A tyrosine sits in a glycine-rich loop on our target, offering a binder an aromatic ring to lean on and a hydroxyl to hydrogen bond with. The target is a PTS EIIA type-2 domain-containing protein from Bacteria candidate phyla, and the binder is a 71-residue minibinder with three helices. Every structure and outcome here is a computed prediction, untested by experiment.

Target sequence: MLMYIKDFLSKKAIEPKLKARTKEEVLEELTSLLEKTGKLRDKKEFLKVIEEREELGSTGIGYNVAIPHARSSGIKSLVGAIGISKKGIDFDALDKEPVHLFFILGAPKDAAGNYLKALATVSRFLRHRKYHQSLLEAETLENILEIVQKEAI

Starting binder: MSRRSRRESRRLRREFRRALRPLMRPAERYLPEEDREEIRELFRDLFRRRNPRSRAALINFLRQQAADLRR

Folding the sequences together gives this model.
Amino acid sequence: MLMYIKDFLSKKAIEPKLKARTKEEVLEELTSLLEKTGKLRDKKEFLKVIEEREELGSTGIGYNVAIPHARSSGIKSLVGAIGISKKGIDFDALDKEPVHLFFILGAPKDAAGNYLKALATVSRFLRHRKYHQSLLEAETLENILEIVQKEAI
Amino acid sequence: MSRRSRRESRRLRREFRRALRPLMRPAERYLPEEDREEIRELFRDLFRRRNPRSRAALINFLRQQAADLRR
């Protein structure tokens, strides 16, 4: 069964212009986006788990993309948020390039299968040259939402 | 392509396969084979389209996912 970005990305969790300038700040800002979805049980707990996960190794997977992610008891159900930094952020990416496109992903601990599927789906979406370029050029939430809806077609 | 570059390419392909396999093992419990094959192909495609440094980054990412799924 195919999974699409729109299946776990809420309109409330889209930020076309992140304010963060540092790795720590962007993790906080992305977690605040997730909070808007109503799917966090405990924002502080989830932020702690994301930070701990990131310390094991950067989720900046190259190509100006990072996918901060964690499974946590602080999450009710599989949920994502997308944030764009026009200027780029030093995220300790292993290719040593700044990150412009962020997709944070959270899931409950018992959702391992769907979590892995969502992670692969996000990786494909953000790597696709057309969607990657369109996201970097987007100025509004509505622009980003249109791109996400096209992925489902 | 130099002899050293070919050796590094073979090493990275081997490491990628070794990082991906344990990730798919937990997925057998939760996902049908069709979905598992789709996930494998997505990560293979990501690997093929990257330079060696970005390939190393992807390998490390996959290793971390496999470790997370075991916890």
């Amino acid at each position: 069964m195919l999974m699409y970005i729109k299946d776990f990305l809420s309109k409330k969790a889209i930020e076309p212009k992140l304010k963060a300038r540092t790795k720590e700040e962007v993790l906080e800002e992305l977690t605040s986006l997730l909070e808007k979805t109503g799917k966090l049980r405990d924002k502080k707990e989830f932020l702690k788990v994301i930070e701990e996960r990131e310390e094991l190794g950067s989720t900046g997977i190259g190509y100006n993309v990072a996918i901060p992610h964690a499974r946590s008891s602080g999450i009710k159900s599989l949920v994502g948020a997308i944030g764009i930094s026009k200027k780029g952020i030093d995220f300790d990416a292993l290719d040593k390039e700044p990150v412009h496109l962020f997709f944070i992903l959270g899931a409950p601990k018992d959702a391992a299968g769907n979590y892995l599927k969502a992670l692969a789906t996000v990786s494909r979406f953000l790597r696709h040259r057309k969607y990657h370029q369109s996201l970097l050029e987007a100025e509004t939430l509505e622009n980003i939402l249109e791109i996400v809806q096209k992925e489902a077609i | 392509m130099s002899r050293r570059s070919r050796r590094e390419s073979r090493r990275l392909r081997r490491e990628f396969r070794r990082a991906l396999r344990p990730l798919m093992r937990p997925a057998e419990r939760y996902l049908p084979e069709e979905d598992r094959e789709e996930i494998r192909e997505l990560f293979r495609d990501l690997f093929r389209r990257r330079n060696p440094r970005s390939r190393a980054a992807l390998i490390n990412f996959l290793r971390q996912q496999a470790a997370d799924l075991r916890r």

Each variant is built on the best design so far, called the current lead. We begin with a design that the modelling cannot place reliably on the target.

## Variant 1: Q65L

Q: Would Q65L, in helix 3, bind better or worse than the starting design?

A: Far better, by prediction. The binder now settles into a definite position, with L65 against the target's L119. Trading a polar amide for a hydrocarbon probably gives this hydrophobic spot a suitable partner. The variant becomes the current lead.

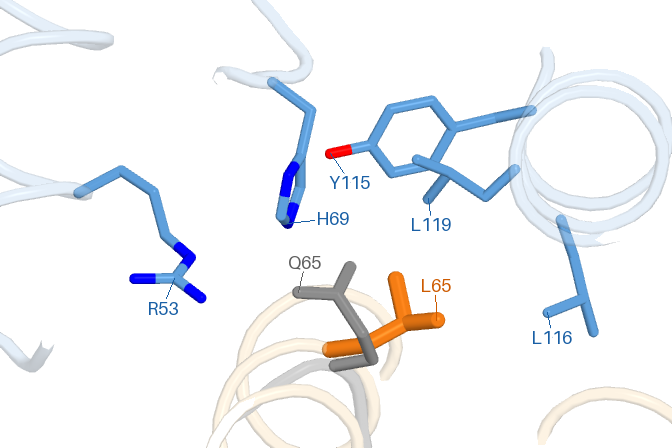
Q65L beside target Y115, L116 and L119, with the old side chain in gray, the new one in orange and target residues in blue. Dashes in these pictures mark polar contacts in a single prediction; the description keeps to bonds found in a majority of the models.

## Variant 2: Y30F

Q: Should Y30F, in helix 1, be considered a downgrade from the current lead?

A: No, it is a predicted upgrade, and it carries forward. Both rings rest on the target's A112 and G113, so the contacts don't explain the gain. Possibly this patch of small residues has little to offer a hydroxyl.

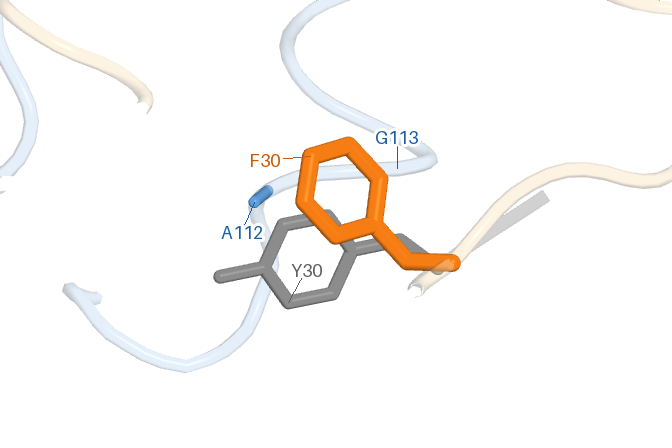
Y30F next to target A112 and G113.

## Variant 3: F43I

Q: How does F43I, in helix 2, change binding?

A: It erodes predicted binding. F43 touches the target's A120, while isoleucine finds no lasting partner. Binder R50 also loses its packing on target Y63, and binder N60 leaves target L94. The larger ring may help seat the whole binder, and F43 stays.

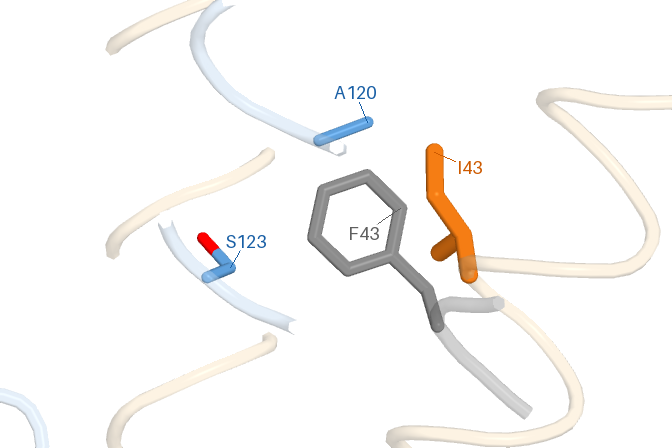
F43I near target A120 and S123.

## Variant 4: R50E and A57V

Q: Do R50E, in the loop before helix 3, and A57V, within that helix, raise binding?

A: They don't; they sharply lower predicted binding. E50 turns a like-charge encounter with target R127 into a salt bridge and hydrogen bonds to target Y63, but gives up arginine's bond to the backbone of target I61. V57 keeps alanine's contacts with target I61 and L94.

Further along, binder F61 and Q64 lose target T59 and L56 respectively, suggesting that helix 3 shifts. Neither replacement can be blamed alone, and both are dropped.

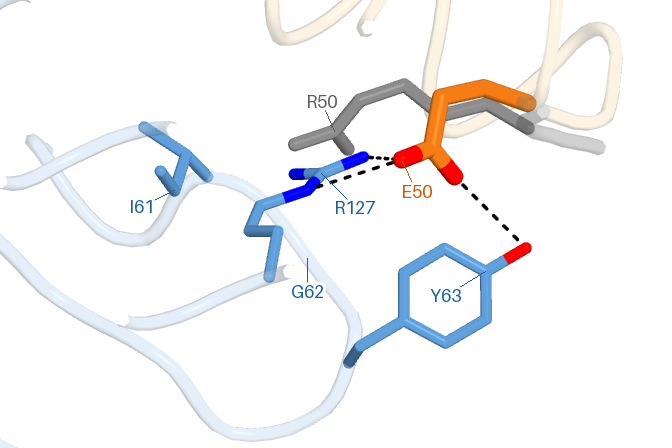
R50E among target I61, Y63 and R127.

## Variant 5: D68A

Q: Where does D68A, near the end of helix 3, stand relative to the current lead?

A: Far behind in predicted binding. D68 makes a salt bridge and a backbone hydrogen bond with target R71, and also hydrogen bonds to target Y115. With alanine, the binder's placement becomes uncertain. A polar side chain seems to help secure this end, and D68 remains.

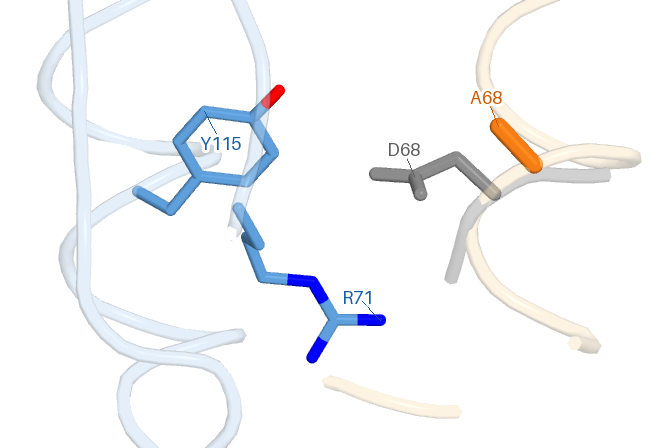
D68A beside target R71 and Y115.

## Variant 6: I39M

Q: Would I39M, in helix 2, bind better or worse than the current lead?

A: Worse, according to the prediction. I39 nestles among target L2, L116, K117 and A120, of which methionine keeps only L116 and A120. Binder L23 also loses target L116, and binder L42 loses target A120. Branched isoleucine apparently fits better than a flexible chain, and it stays.

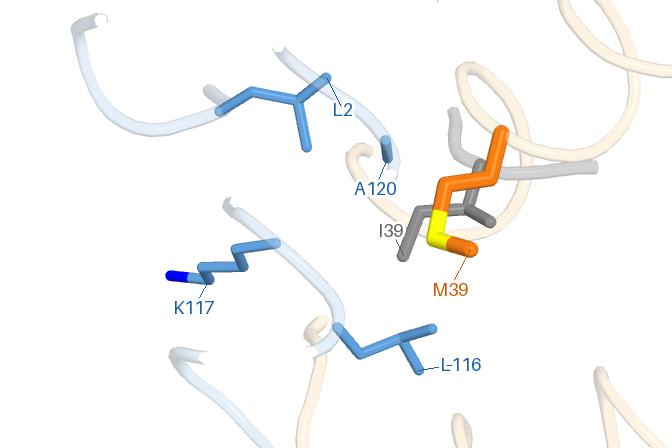
I39M among target L2, L116, K117 and A120.

## Variant 7: N51M, R53D and A57L

Q: Is N51M in the loop, with R53D and A57L in helix 3, a downgrade?

A: Yes, a large predicted downgrade. Position 51 only grazes target Y63 either way. D53 loses arginine's contact with target D95, and L57 keeps target L94 but loses target I61. Binder L69 gains a backbone hydrogen bond to target R71, while binder I39 and R50 stop packing against target L2 and Y63 respectively.

Charge repulsion at 53 or crowding at 57 could be responsible, but the combination can't tell us which. None is kept.

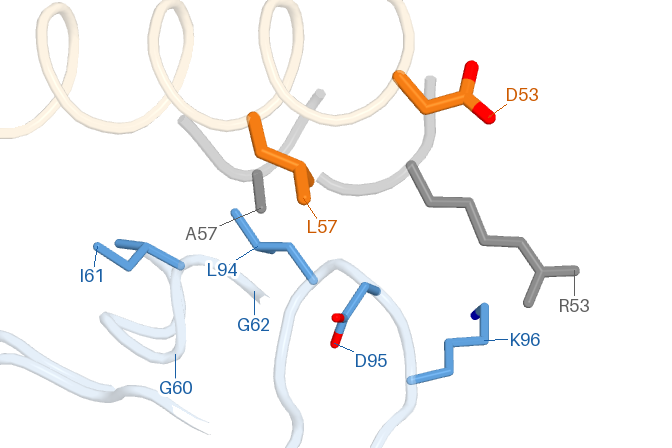
A57L and R53D near target I61, L94 and D95.

## Variant 8: I39D, R53N and N60Q

Q: What do I39D in helix 2 and R53N and N60Q in helix 3 do to binding?

A: They severely erode predicted binding, leaving no dependable complex. In the current lead, I39 fills the patch around target L116 and A120, while binder R53 and N60 touch target D95 and L94 respectively. Burying a charge at 39 is a plausible culprit, though it isn't tested alone. All three are discarded.

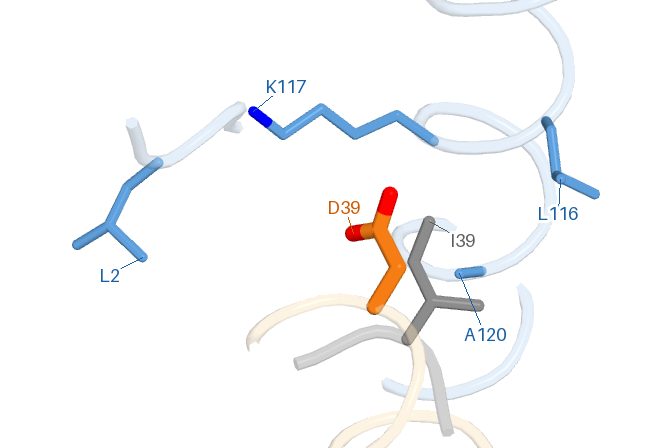
I39D with target L2, L116, K117 and A120.

## Variant 9: A56M

Q: Does A56M, in helix 3, raise binding?

A: It doesn't; predicted binding is flat. Alanine and methionine both merely brush target L94, so the extra length seems to find nothing useful. The current lead stands.

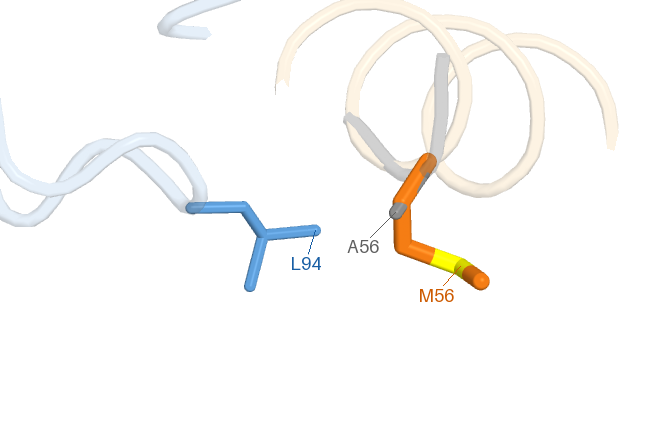
A56M beside target L94.

## Variant 10: N51L

Q: Where does the loop replacement N51L land relative to the current lead?

A: Behind it in predicted binding, so N51 stays. Asparagine skims target Y63, and leucine holds no consistent contact at all. So small a difference doesn't readily explain the drop.

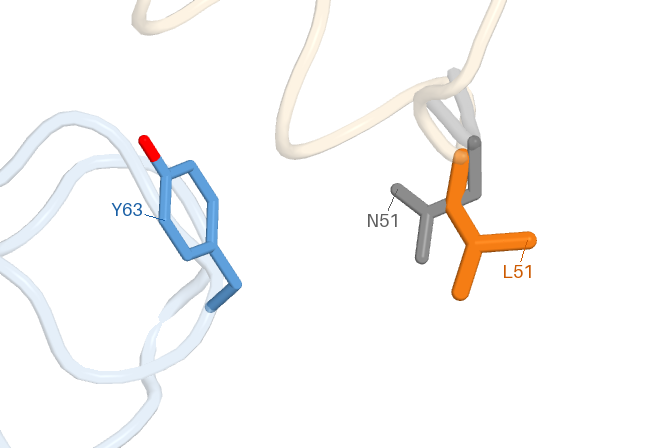
N51L near target Y63.

## Variant 11: L42V and F43Y

Q: Would the variant with L42V and F43Y, neighbours in helix 2, bind the target better or worse than the current lead?

A: Better, as modelled, and both replacements join the current lead. V42 keeps leucine's contacts with target A120 and R124, and adds target S123. Y43 rests on target A120 as phenylalanine does, while binder L23 loses target L116. A smaller residue beside a preserved ring may let the helices fit more snugly, but the credit belongs to the pair.

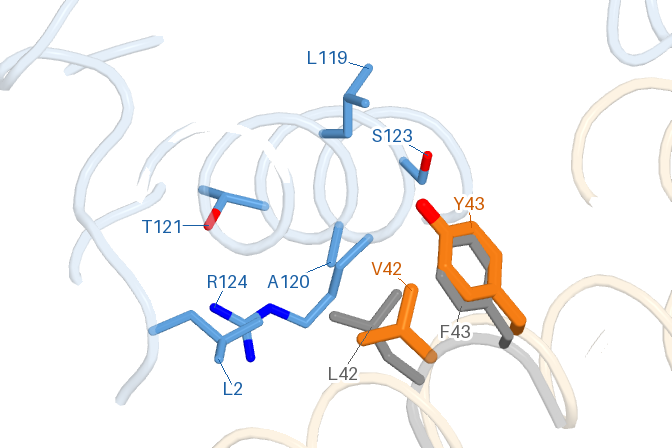
L42V and F43Y facing target A120, S123 and R124.

## Variant 12: V42W, R53L and A56I

Q: Should V42W in helix 2, with R53L and A56I in helix 3, count as a downgrade?

A: Yes, a steep predicted downgrade, and the binder can no longer be placed with confidence. In the current lead, V42 lies against target A120, S123 and R124, binder R53 touches target D95 and K96, and A56 grazes target L94. Tryptophan may be too bulky for valine's spot, although the other replacements could contribute. None carries forward.

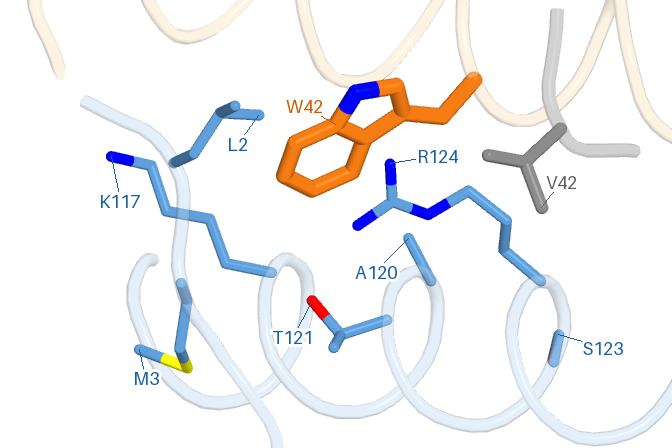
V42W near target A120, S123 and R124.

## Variant 13: D35E, R50S and A57D

Q: How do D35E in helix 2, R50S in the loop and A57D in helix 3 change binding?

A: They boost predicted binding, giving a new current lead. E35 preserves the contact with target L2 and the salt bridge to target K117. S50 gives up target I61 and Y63 for a hydrogen bond to target R127. Where A57 touches only target I61, D57 also reaches the target's G60, A93 and L94, and hydrogen bonds to the backbone of its L94 and D95.

Backbone NH groups are good partners for a carboxylate, which may outweigh the nearby negative charge of target D95, though no replacement is isolated here. Elsewhere, binder I39 gains target K117 and binder F61 gains target I67, while V42 loses target S123 and binder D45 loses its salt bridge to target R127.

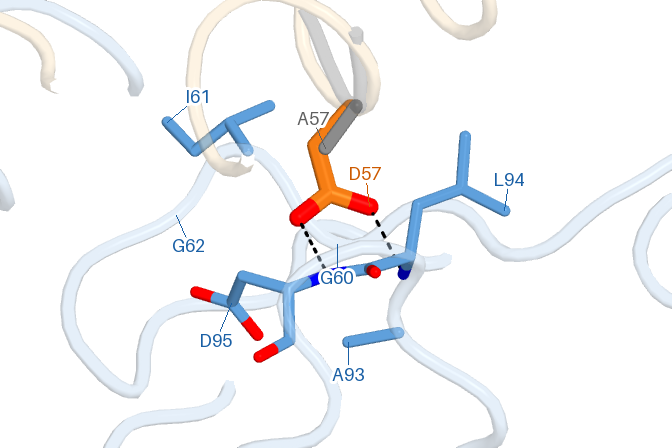
A57D among target G60, I61, A93, L94 and D95.

## Variant 14: R53G

Q: Does R53G, at the start of the binder's helix 3, raise binding?

A: No, computed binding is about unchanged. Arginine leans on target D95, while glycine makes only glancing contact with target L94 and D95. The side chain appears dispensable here, but the current lead keeps it.

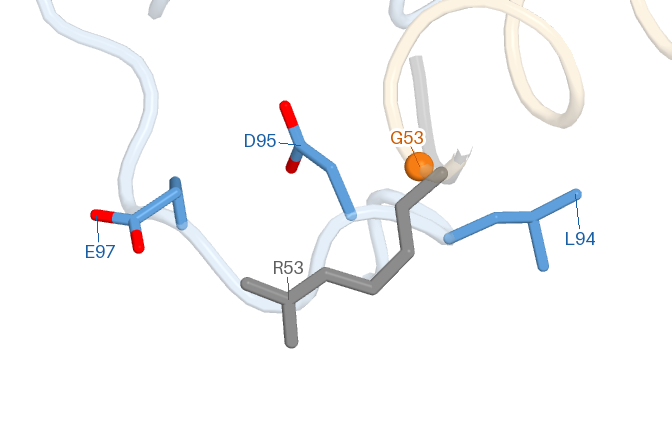
R53G near target L94, D95 and E97.

## Variant 15: N51F

Q: Where does N51F, in the loop, stand against the current lead?

A: Level with it in predicted binding. F51 retains the backbone hydrogen bond to target Y63 and adds packing against that residue, while binder D57 swaps target A93 for G62. The added packing brings no evident benefit, and N51 remains.

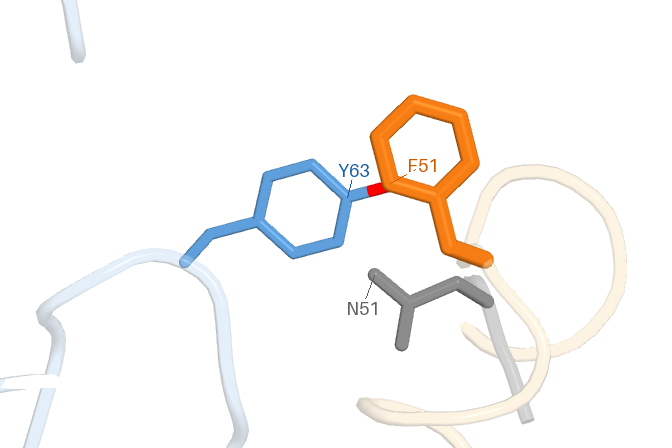
N51F beside target Y63.

## Variant 16: L31I, A56N and L65F

Q: Would L31I, in the loop after helix 1, with A56N and L65F in helix 3, bind better or worse than the current lead?

A: Far worse, by prediction, with no trustworthy arrangement of the complex. In the current lead, L31 touches target G113, L116 and K117, binder L65 sits on target L116 and L119, and binder A56 hardly meets target L94. Either leucine's site may be sensitive to shape, but the effects can't be separated. All three replacements are dropped.

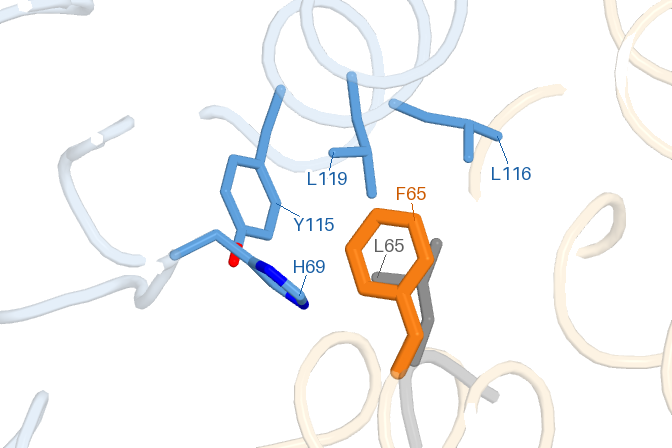
L65F near target H69, Y115, L116 and L119.

## Variant 17: E35I, S54A and D68N

Q: Is E35I in helix 2, with S54A and D68N in helix 3, a downgrade?

A: No, the prediction is essentially a lateral move, and the current lead holds. I35 still touches target K117 but loses the salt bridge and the contact with target L2. A54 stays on target Y63 without serine's hydrogen bond to target D95. N68 only brushes target R71 and Y115, giving up aspartate's bonds to R71.

Binder N60 gains a hydrogen bond to the backbone of target S58, and binder E38 loses its salt bridge to target R124. The contacts don't explain why these losses cost so little.

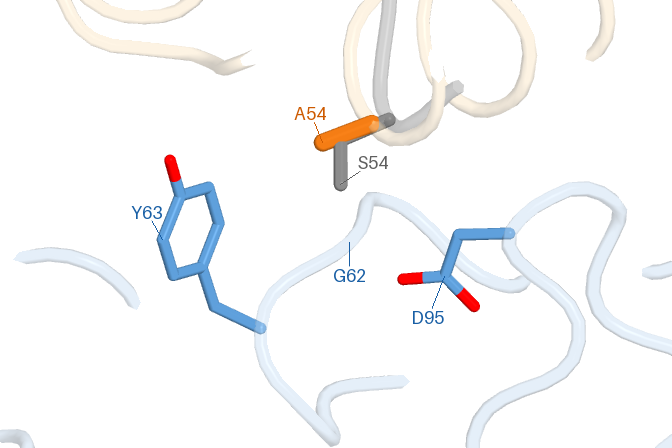
S54A near target G62, Y63 and D95.

## What this target wants

The best design is variant 13, which carries Y30F, D35E, L42V, F43Y, R50S, A57D and Q65L. It has a confidently modelled interface and is predicted to bind far better than the start.

Final binder: MSRRSRRESRRLRREFRRALRPLMRPAERFLPEEEREEIREVYRDLFRRSNPRSRADLINFLRQLAADLRR

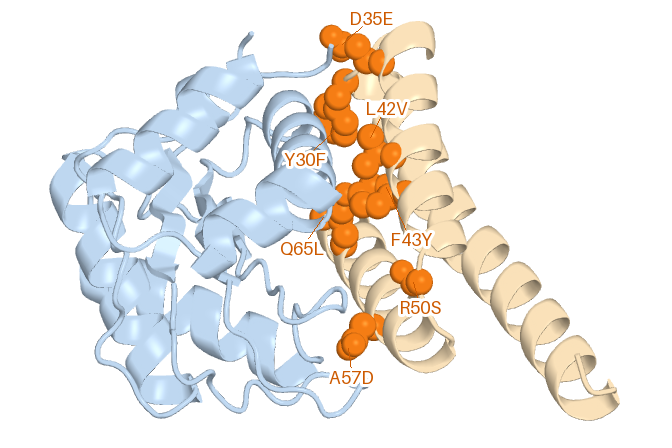
The final complex, with the target in pale blue, the binder in pale orange and side chains that differ from the start as orange spheres.

Above all, the predictions favor well-fitted hydrophobic side chains along the target helix that carries L116, L119 and A120. The clearest evidence is for leucine at binder position 65, followed by isoleucine at 39, phenylalanine at 30 and an aromatic ring at 43. Valine at 42 does well alongside tyrosine at 43, and binder L31, L46 and L69 extend this surface.

Around the target's loops, they favor serine at 50 and aspartate at 57, introduced together with glutamate at 35, while binder F61 covers target T59, I61, I67 and H69. Position 68 appears to need a polar side chain near target R71, though perhaps not a charge, since asparagine is tolerated in combination. Binder positions 53 and 56 look more forgiving, accepting glycine and methionine respectively.

The predictions argue against alanine at 68, methionine at 39, isoleucine at 43 and leucine at 51. With less certainty, because these come only in combinations, they also disfavor a charge at 39, bulky aromatics at 42 or 65, and larger hydrophobic side chains at 57.